# Mutations in a minibinder against a Tateyamaria DUF1971 protein

The target was a DUF1971 domain-containing protein from an uncultured Tateyamaria species, and the sequence used may represent one domain of it. The site combined several strands, a short helix and the neighbouring loops.

Target sequence: MPATRSLPNGVEKYAESPLFAAGKVPESLQKSHSTKSGTYARLVVTAGQVQYFLVGESTRVATINVGDTFVILPMEKHFVQVTDDAEFYLEFCR

Starting minibinder (65 residues): NFIGSLTPENLSVRVTLEHFAEMMDAVADRESEEYRHLKRLLEELKRRGSPAYPDLEAIFDYFAQ

Modelled complex:
């Protein structure tokens, strides 16, 4: 698993995604995908669990629980899988 | 088609942010007419200073990869 991640100084939320629920998570989030250069995101879990898969030489996995947030780094290739009761949204930061 | 009928004036009435994410998920092909229409729509909303623009831009950028 990657080390603990935080937003750089001066990087602030500028937008939010809608709430995604299990069964309605867009397919592109469940396939290898990335934010563009300069854009961070915070993954916020409001129900269930979300697994974040960091794609690289080997795939690393983080489990994100309710009350946790997880920083997605710019250009980081990833996908997510969720439990049947999961709800989450993204906070986009730059 | 439906995407082609969207305008800066009707977007907020016809499309929720969730629906916009679904559309972007479905039309990820950057060479499609649907993609270009949505991009032009976003550029116009930006020019107008629409309060809806930041969320729509973020969704567009995230899904158009």
């Amino acid at each position: 698993m990657p080390a603990t991640r935080s937003l750089p100084n001066g990087v602030e939320k500028y937008a939010e995604s809608p709430l995604f629920a299990a069964g309605k998570v867009p397919e592109s989030l469940q396939k290898s995908h990335s934010t563009k250069s300069g854009t961070y995101a915070r993954l916020v879990v409001t129900a269930g669990q979300v697994q974040y898969f960091l794609v690289g030489e080997s795939t690393r996995v983080a489990t994100i629980n309710v009350g946790d947030t997880f920083v997605i780094l710019p250009m980081e290739k990833h996908f997510v899988q969720v439990t049947d009761d999961a709800e989450f949204y993204l906070e986009f930061c730059r | 088609n439906f995407i082609g009928s969207l305008t800066p004036e009707n977007l907020s009435v016809r499309v929720t942010l969730e629906h916009f994410a679904e559309m972007m998920d479905a039309v990820a092909d950057r060479e499609s007419e649907e993609y270009r229409h949505l991009k032009r729509l976003l550029e116009e909303l930006k020019r107008r200073g629409s309060p809806a623009y930041p969320d729509l831009e973020a969704i567009f950028d995230y899904f158009a990869q």

All structures and changes in binding were computed, and none was measured experimentally. Each mutant was made from, and compared with, the best design up to that point, termed the parent sequence. Mutations always refer to the binder.

## 1. Y62Q/F63L

Y62Q/F63L was a far poorer predicted binder and could not be placed reliably on the target. In the parent's third helix, Y62 lay against target L29, H33, L90 and F92 and hydrogen-bonded to H78, while binder F63 covered target F20, P26, S28 and L29. Removing both rings probably sacrificed hydrophobic burial, although their contributions were not separated.

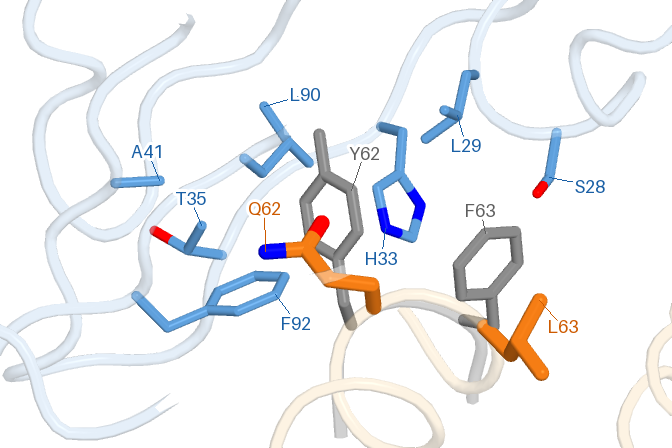
Y62Q/F63L overlaid on the parent pose, with old side chains in gray, new ones in orange, and target residues including L29, H33 and F92 in blue. Each close-up shows one of several predicted models, with close polar atoms joined by dashes; a bond that most other predictions lack is treated as absent in the text.

## 2. D25E/P54Y

Predicted binding was reduced by D25E/P54Y. In the first helix, binder E25 preserved the aspartate's hydrogen bonds to target E27 and S28, but brought its charge close to that of E27, a possible source of repulsion. Binder Y54 rested on target Y14, which the proline had only grazed, and binder I59 lost contact with target S17. Either mutation could have been responsible.

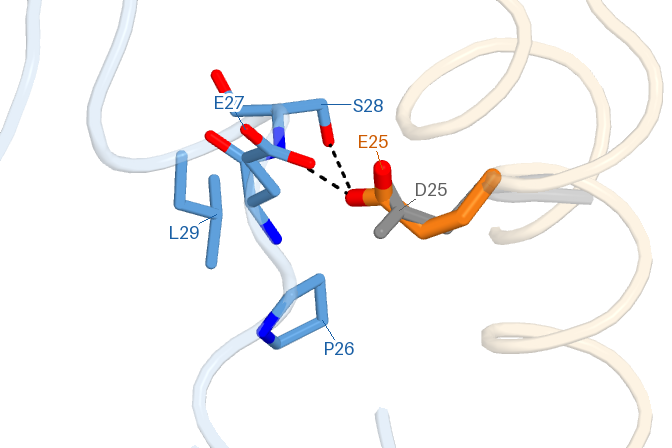
D25E beside target P26, E27, S28 and L29.

## 3. F63M

F63M was predicted to be beneficial, and the mutant became the parent sequence. The phenylalanine had contacted target F20, P26, S28 and L29, whereas the methionine retained only P26. A flexible, nonpolar side chain may have been easier to accommodate, but the contacts alone did not explain the gain.

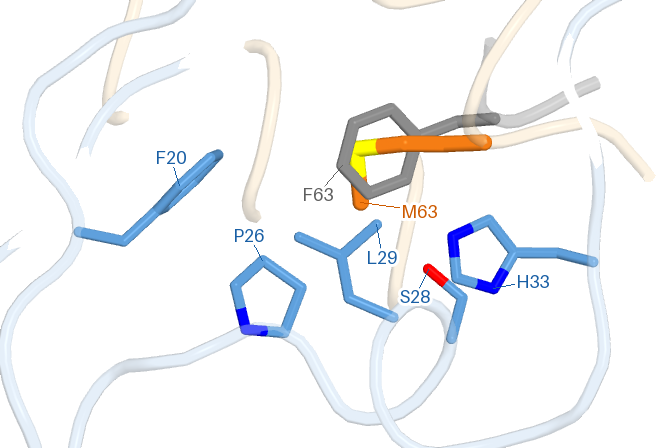
F63M with target F20, P26, S28, L29 and H33.

## 4. F20A/A64G

F20A/A64G was a better predicted binder, and both mutations were carried forward. Neither original residue had touched the target consistently. The binder shifted, setting A20 against target P18 and bringing G64, in the terminal loop, lightly against target S34, T35 and K36.

Along the first helix, binder A21 gained target P26, and binder M24 gained target F20 and P26. Binder L17 left target S17 and P18, and binder D55 lost its hydrogen bond to the target E16 backbone. Removing the bulky ring may have let the helix settle differently, although the flexible glycine could also have contributed.

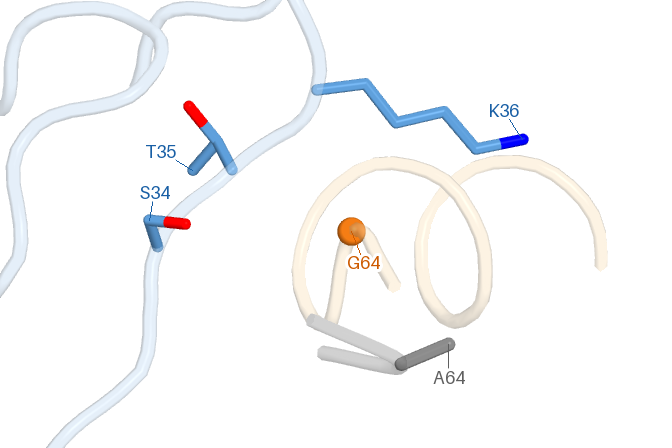
A64G near target S34, T35 and K36, with the old binder overlaid on the new pose.

## 5. A21I/D61W

A21I/D61W was predicted to be strongly deleterious. In the parent's third helix, D61 hydrogen-bonded to target Y14 and formed a salt bridge with R94. Tryptophan kept a backbone hydrogen bond to target K36 but lost both side-chain interactions. That loss may have outweighed the added packing of binder I21 on target K24 and of binder L17 on target P18, F20 and K24.

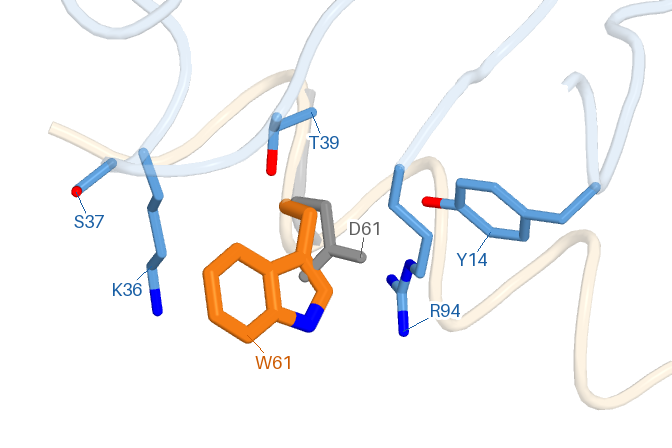
D61W among target Y14, K36, T39 and R94.

## 6. M63E

With M63E, predicted binding was greatly reduced, and no dependable binding mode emerged. The parent's methionine lay against target S28, L29 and H33. A carboxylate beside the leucine would probably have shed water without adequate compensation.

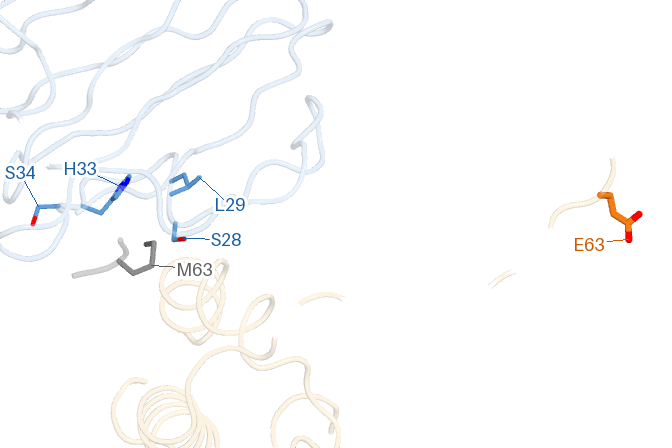
M63E superposed on the parent pose beside target S28, L29, H33 and S34.

## 7. A21V/D61K

The A21V/D61K mutant was expected to be a much weaker binder, and its position on the target was uncertain. Lysine put a positive charge where binder D61 had paired with target R94, plausibly turning attraction into repulsion. Valine added a branched side chain where binder A21 met target P26, an effect that was not isolated.

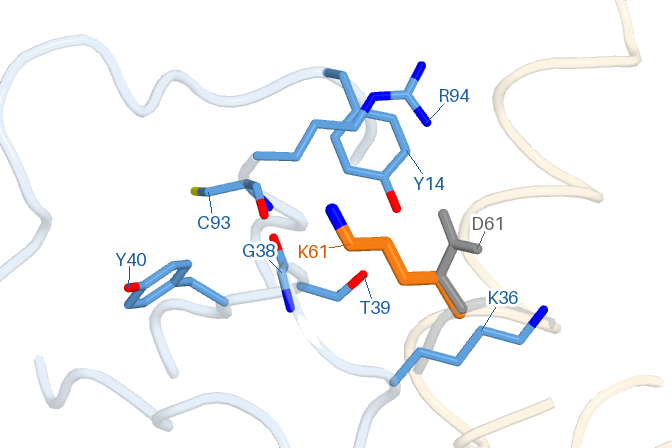
D61K overlaid on the parent pose near target Y14, K36, T39 and R94.

## 8. D25K/Y62A

D25K/Y62A was predicted to be severely damaging, and the binder adopted a different pose. Binder Y62 had filled a pocket lined by target L29, H33, T35, A41, I72, L90 and F92, of which alanine reached only F92. Binder K25 merely brushed target P18, without the aspartate's hydrogen bonds to E27 and S28. Likely anchors on both contacting helices were thus removed together.

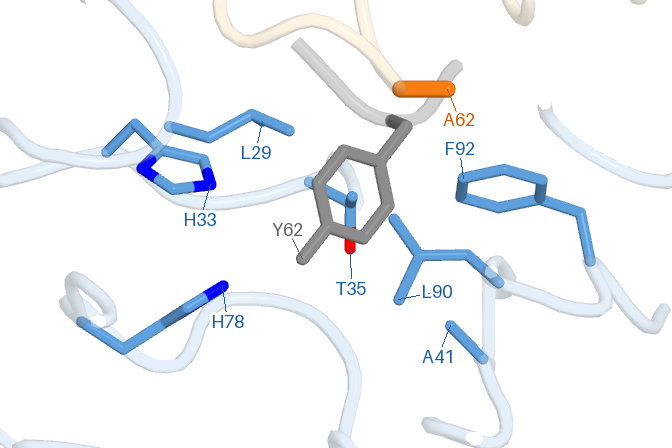
Y62A with target residues including L29, H78, L90 and F92.

## 9. F60W

F60W gave a poorer predicted binder. At this third-helix position, both phenylalanine and tryptophan made only glancing contact with target K36, so the interface offered no clear explanation.

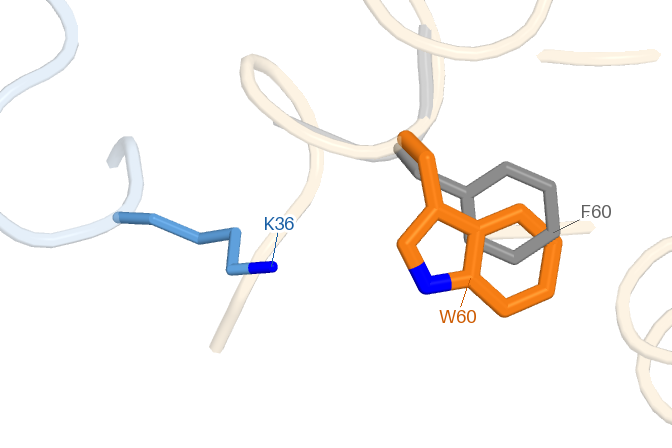
F60W beside target K36.

## 10. D25T

D25T was predicted to be deleterious. The aspartate had hydrogen-bonded to the backbone of target E27 and S28 and to the S28 side chain, probably capping the start of the target helix, where exposed amides favor a carboxylate. The neutral threonine scarcely reached these residues, and binder M63 also lost contact with target L29.

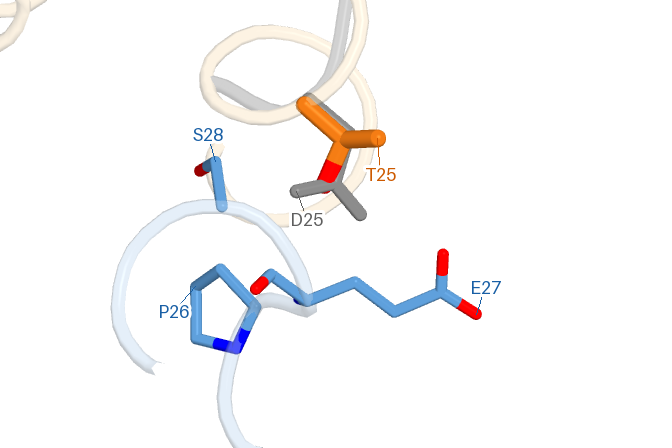
D25T facing target P26, E27 and S28.

## 11. A21S/Y62F

Predicted binding was essentially unchanged by A21S/Y62F, and the parent sequence was retained. Binder F62 kept most of the pocket contacts but lost target H33 and the hydrogen bond to H78. Binder S21 remained on target P26 and added a hydrogen bond to the K24 backbone. The ring therefore appeared more important than its hydroxyl, although the serine may have offset a loss.

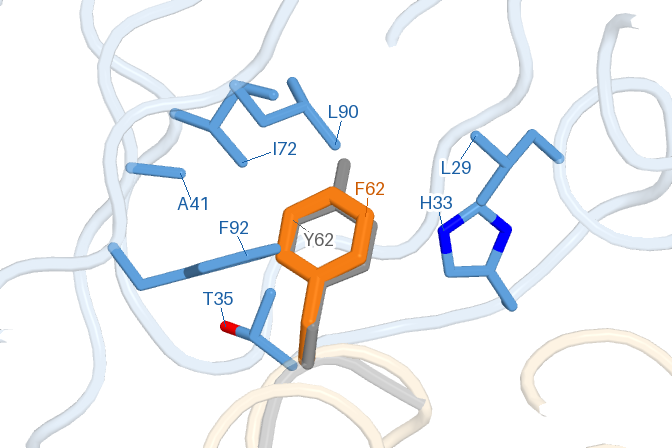
Y62F among target L29, T35, A41, I72, L90 and F92.

## 12. F60W/D61Y

F60W/D61Y was a much poorer predicted binder. Binder Y61 lay against target K36 and T39 but lacked the aspartate's hydrogen bonds to Y14 and K36 and its salt bridge to R94. Binder W60 remained peripheral. Because F60W alone had been less costly, the lost polar interactions probably deepened the decline.

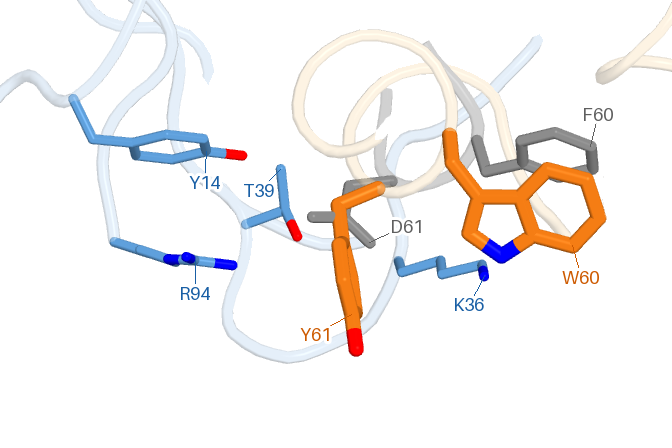
F60W/D61Y with target Y14, K36, T39 and R94.

## 13. M24W

The M24W mutant was expected to be a weaker binder. On the first helix, tryptophan kept the methionine's contacts with target F20, P26 and F92 and extended to S17, L29 and L90. Binder M63, however, lost target L29, suggesting that the rigid indole crowded a surface shared by the binder's helices.

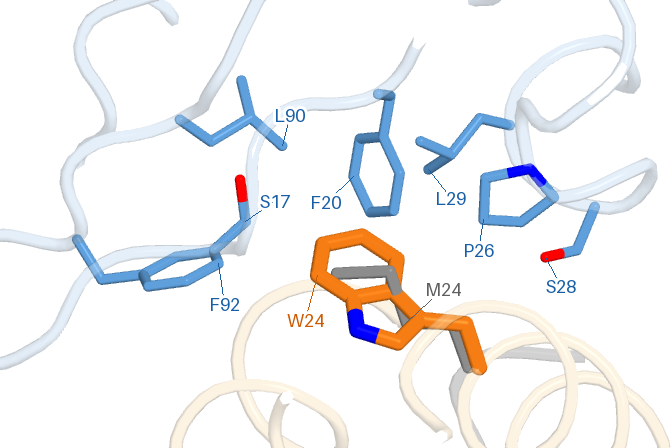
M24W against target residues including F20, P26, L29 and F92.

## 14. D25S/A58R

D25S/A58R was predicted to be highly damaging and yielded no convincing complex. Serine lacked the charge that binder D25 had presented to the backbone of target E27 and S28. Arginine introduced a long, charged side chain where binder A58 had fitted against target Y14 and F92. Either change could have disrupted the interface.

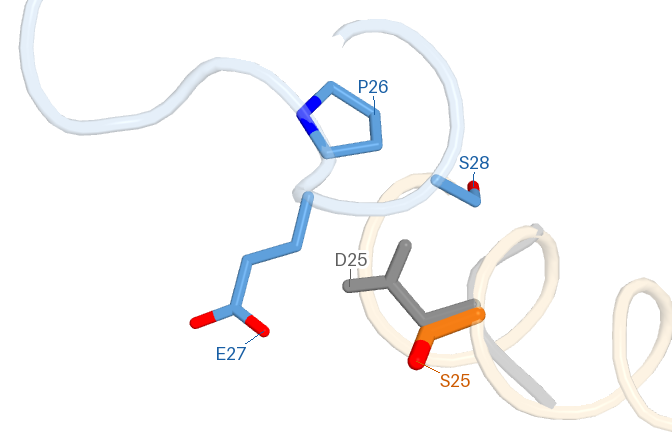
D25S superposed on the parent pose near target P26, E27 and S28.

## 15. D25T/D55W

Predicted binding was sharply reduced for D25T/D55W. Threonine again forfeited the hydrogen bonds to target E27 and S28. In the third helix, binder W55 leaned on target A15 and E16, which the aspartate had hardly reached. Binder L17 gained target S17, but binder M24 and M63 lost target F92 and L29, respectively. The decline exceeded that for D25T alone, suggesting an added cost of tryptophan in this background.

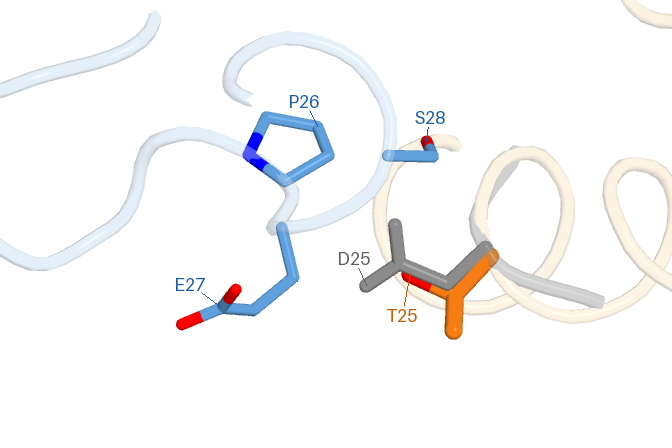
D25T alongside target P26, E27 and S28.

## 16. D61W

D61W alone was predicted to be strongly deleterious, leaving the binding mode unresolved. The mutation was thus sufficient for a large decline without A21I. As with lysine and tyrosine at this position, the likely cause was loss of the carboxylate linking target Y14 and R94.

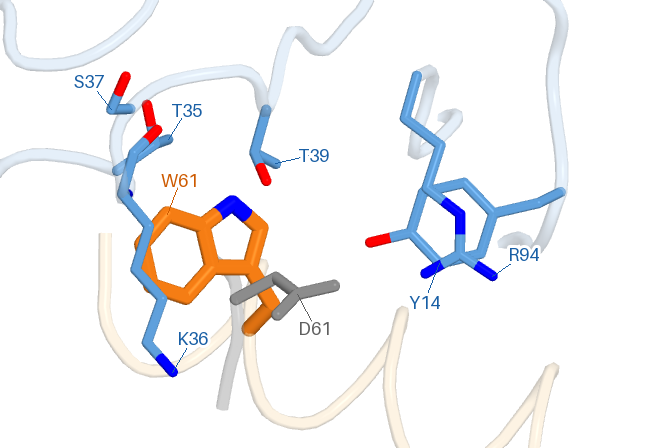
D61W overlaid on the parent pose among target Y14, K36, T39 and R94.

## 17. F60H

F60H was expected to give a far weaker binder. The faint contact with target K36 disappeared, binder D61 lost its hydrogen bond to target Y14, and binder M63 left target L29. Taken with F60W, this suggested that phenylalanine helped indirectly, perhaps by positioning the third helix.

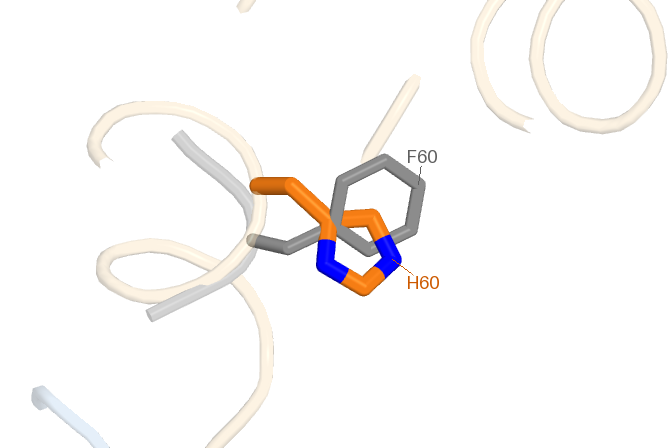
F60H, with no target residue near enough to be drawn.

## 18. D25Y/P54Y

D25Y/P54Y was a far poorer predicted binder, with no trustworthy placement on the target. A bulky tyrosine was unlikely to reproduce the hydrogen bonds from binder D25 to target E27 and S28. Binder P54 had only skimmed target Y14 and A15. The milder result for D25E/P54Y pointed to position 25 as the source of the additional loss.

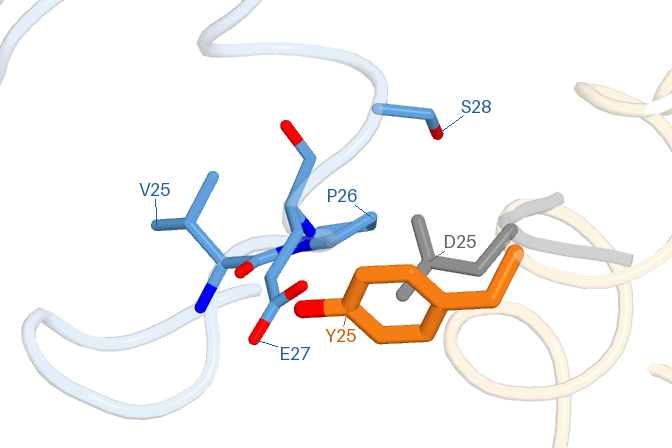
D25Y superposed on the parent pose beside target V25, P26, E27 and S28.

## 19. T16I/D55Y

Predicted binding was improved by T16I/D55Y, and both mutations were kept. Binder Y55 lay against target A15 and E16, where the aspartate had made only marginal contact, and binder L17 gained target S17. Neither residue at binder position 16 engaged the target consistently. Tyrosine packing was a plausible cause, but tryptophan had made similar contacts in the unfavorable D25T/D55W mutant, and isoleucine may have stabilized the first helix.

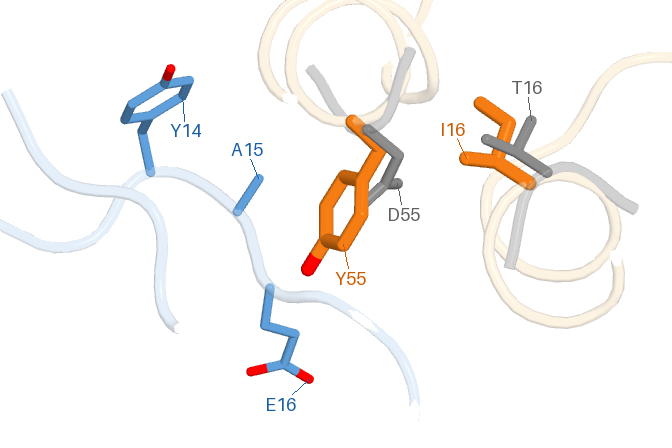
T16I/D55Y with target Y14, A15 and E16.

## Final design and target preferences

The best design overall carried T16I/F20A/D55Y/F63M/A64G. It was a far better predicted binder than the starting sequence, and its interface was modelled with confidence.

Final sequence: NFIGSLTPENLSVRVILEHAAEMMDAVADRESEEYRHLKRLLEELKRRGSPAYPYLEAIFDYMGQ

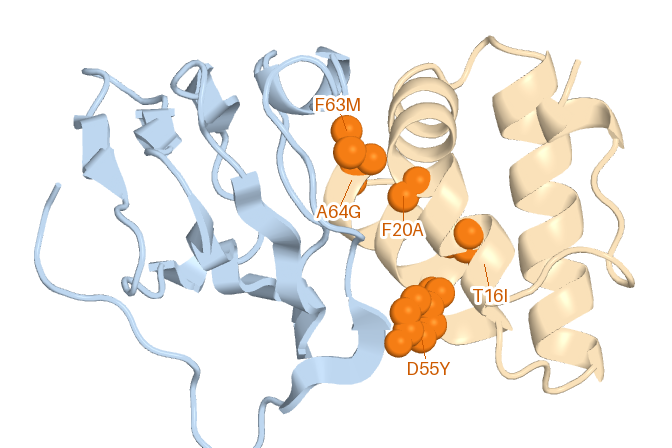
The final complex, with the target in pale blue, the binder in pale orange, and side chains that differ from the start as orange spheres.

The predictions favored a hydrophobic center flanked by aspartates. Binder position 62 suited an aromatic ring in the pocket around target L29, I72, L90 and F92, with tyrosine retained and phenylalanine tolerated alongside A21S. Binder D25 engaged the start of the target helix at E27 and S28, while binder D61 linked target Y14, K36 and R94. Every mutant replacing either aspartate was a poorer predicted binder.

Around these anchors, the predictions favored flexible methionines at binder positions 24 and 63 and phenylalanine at 60. Alanines at 20, 21 and 58, glycine at 64, tyrosine at 55 and isoleucine at 16 were supported only by paired mutations. The changes to avoid were loss of the ring at 62, loss of either aspartate, a negative charge at 63, replacement of F60, and extra bulk at 24, where broader contact came with weaker predicted binding.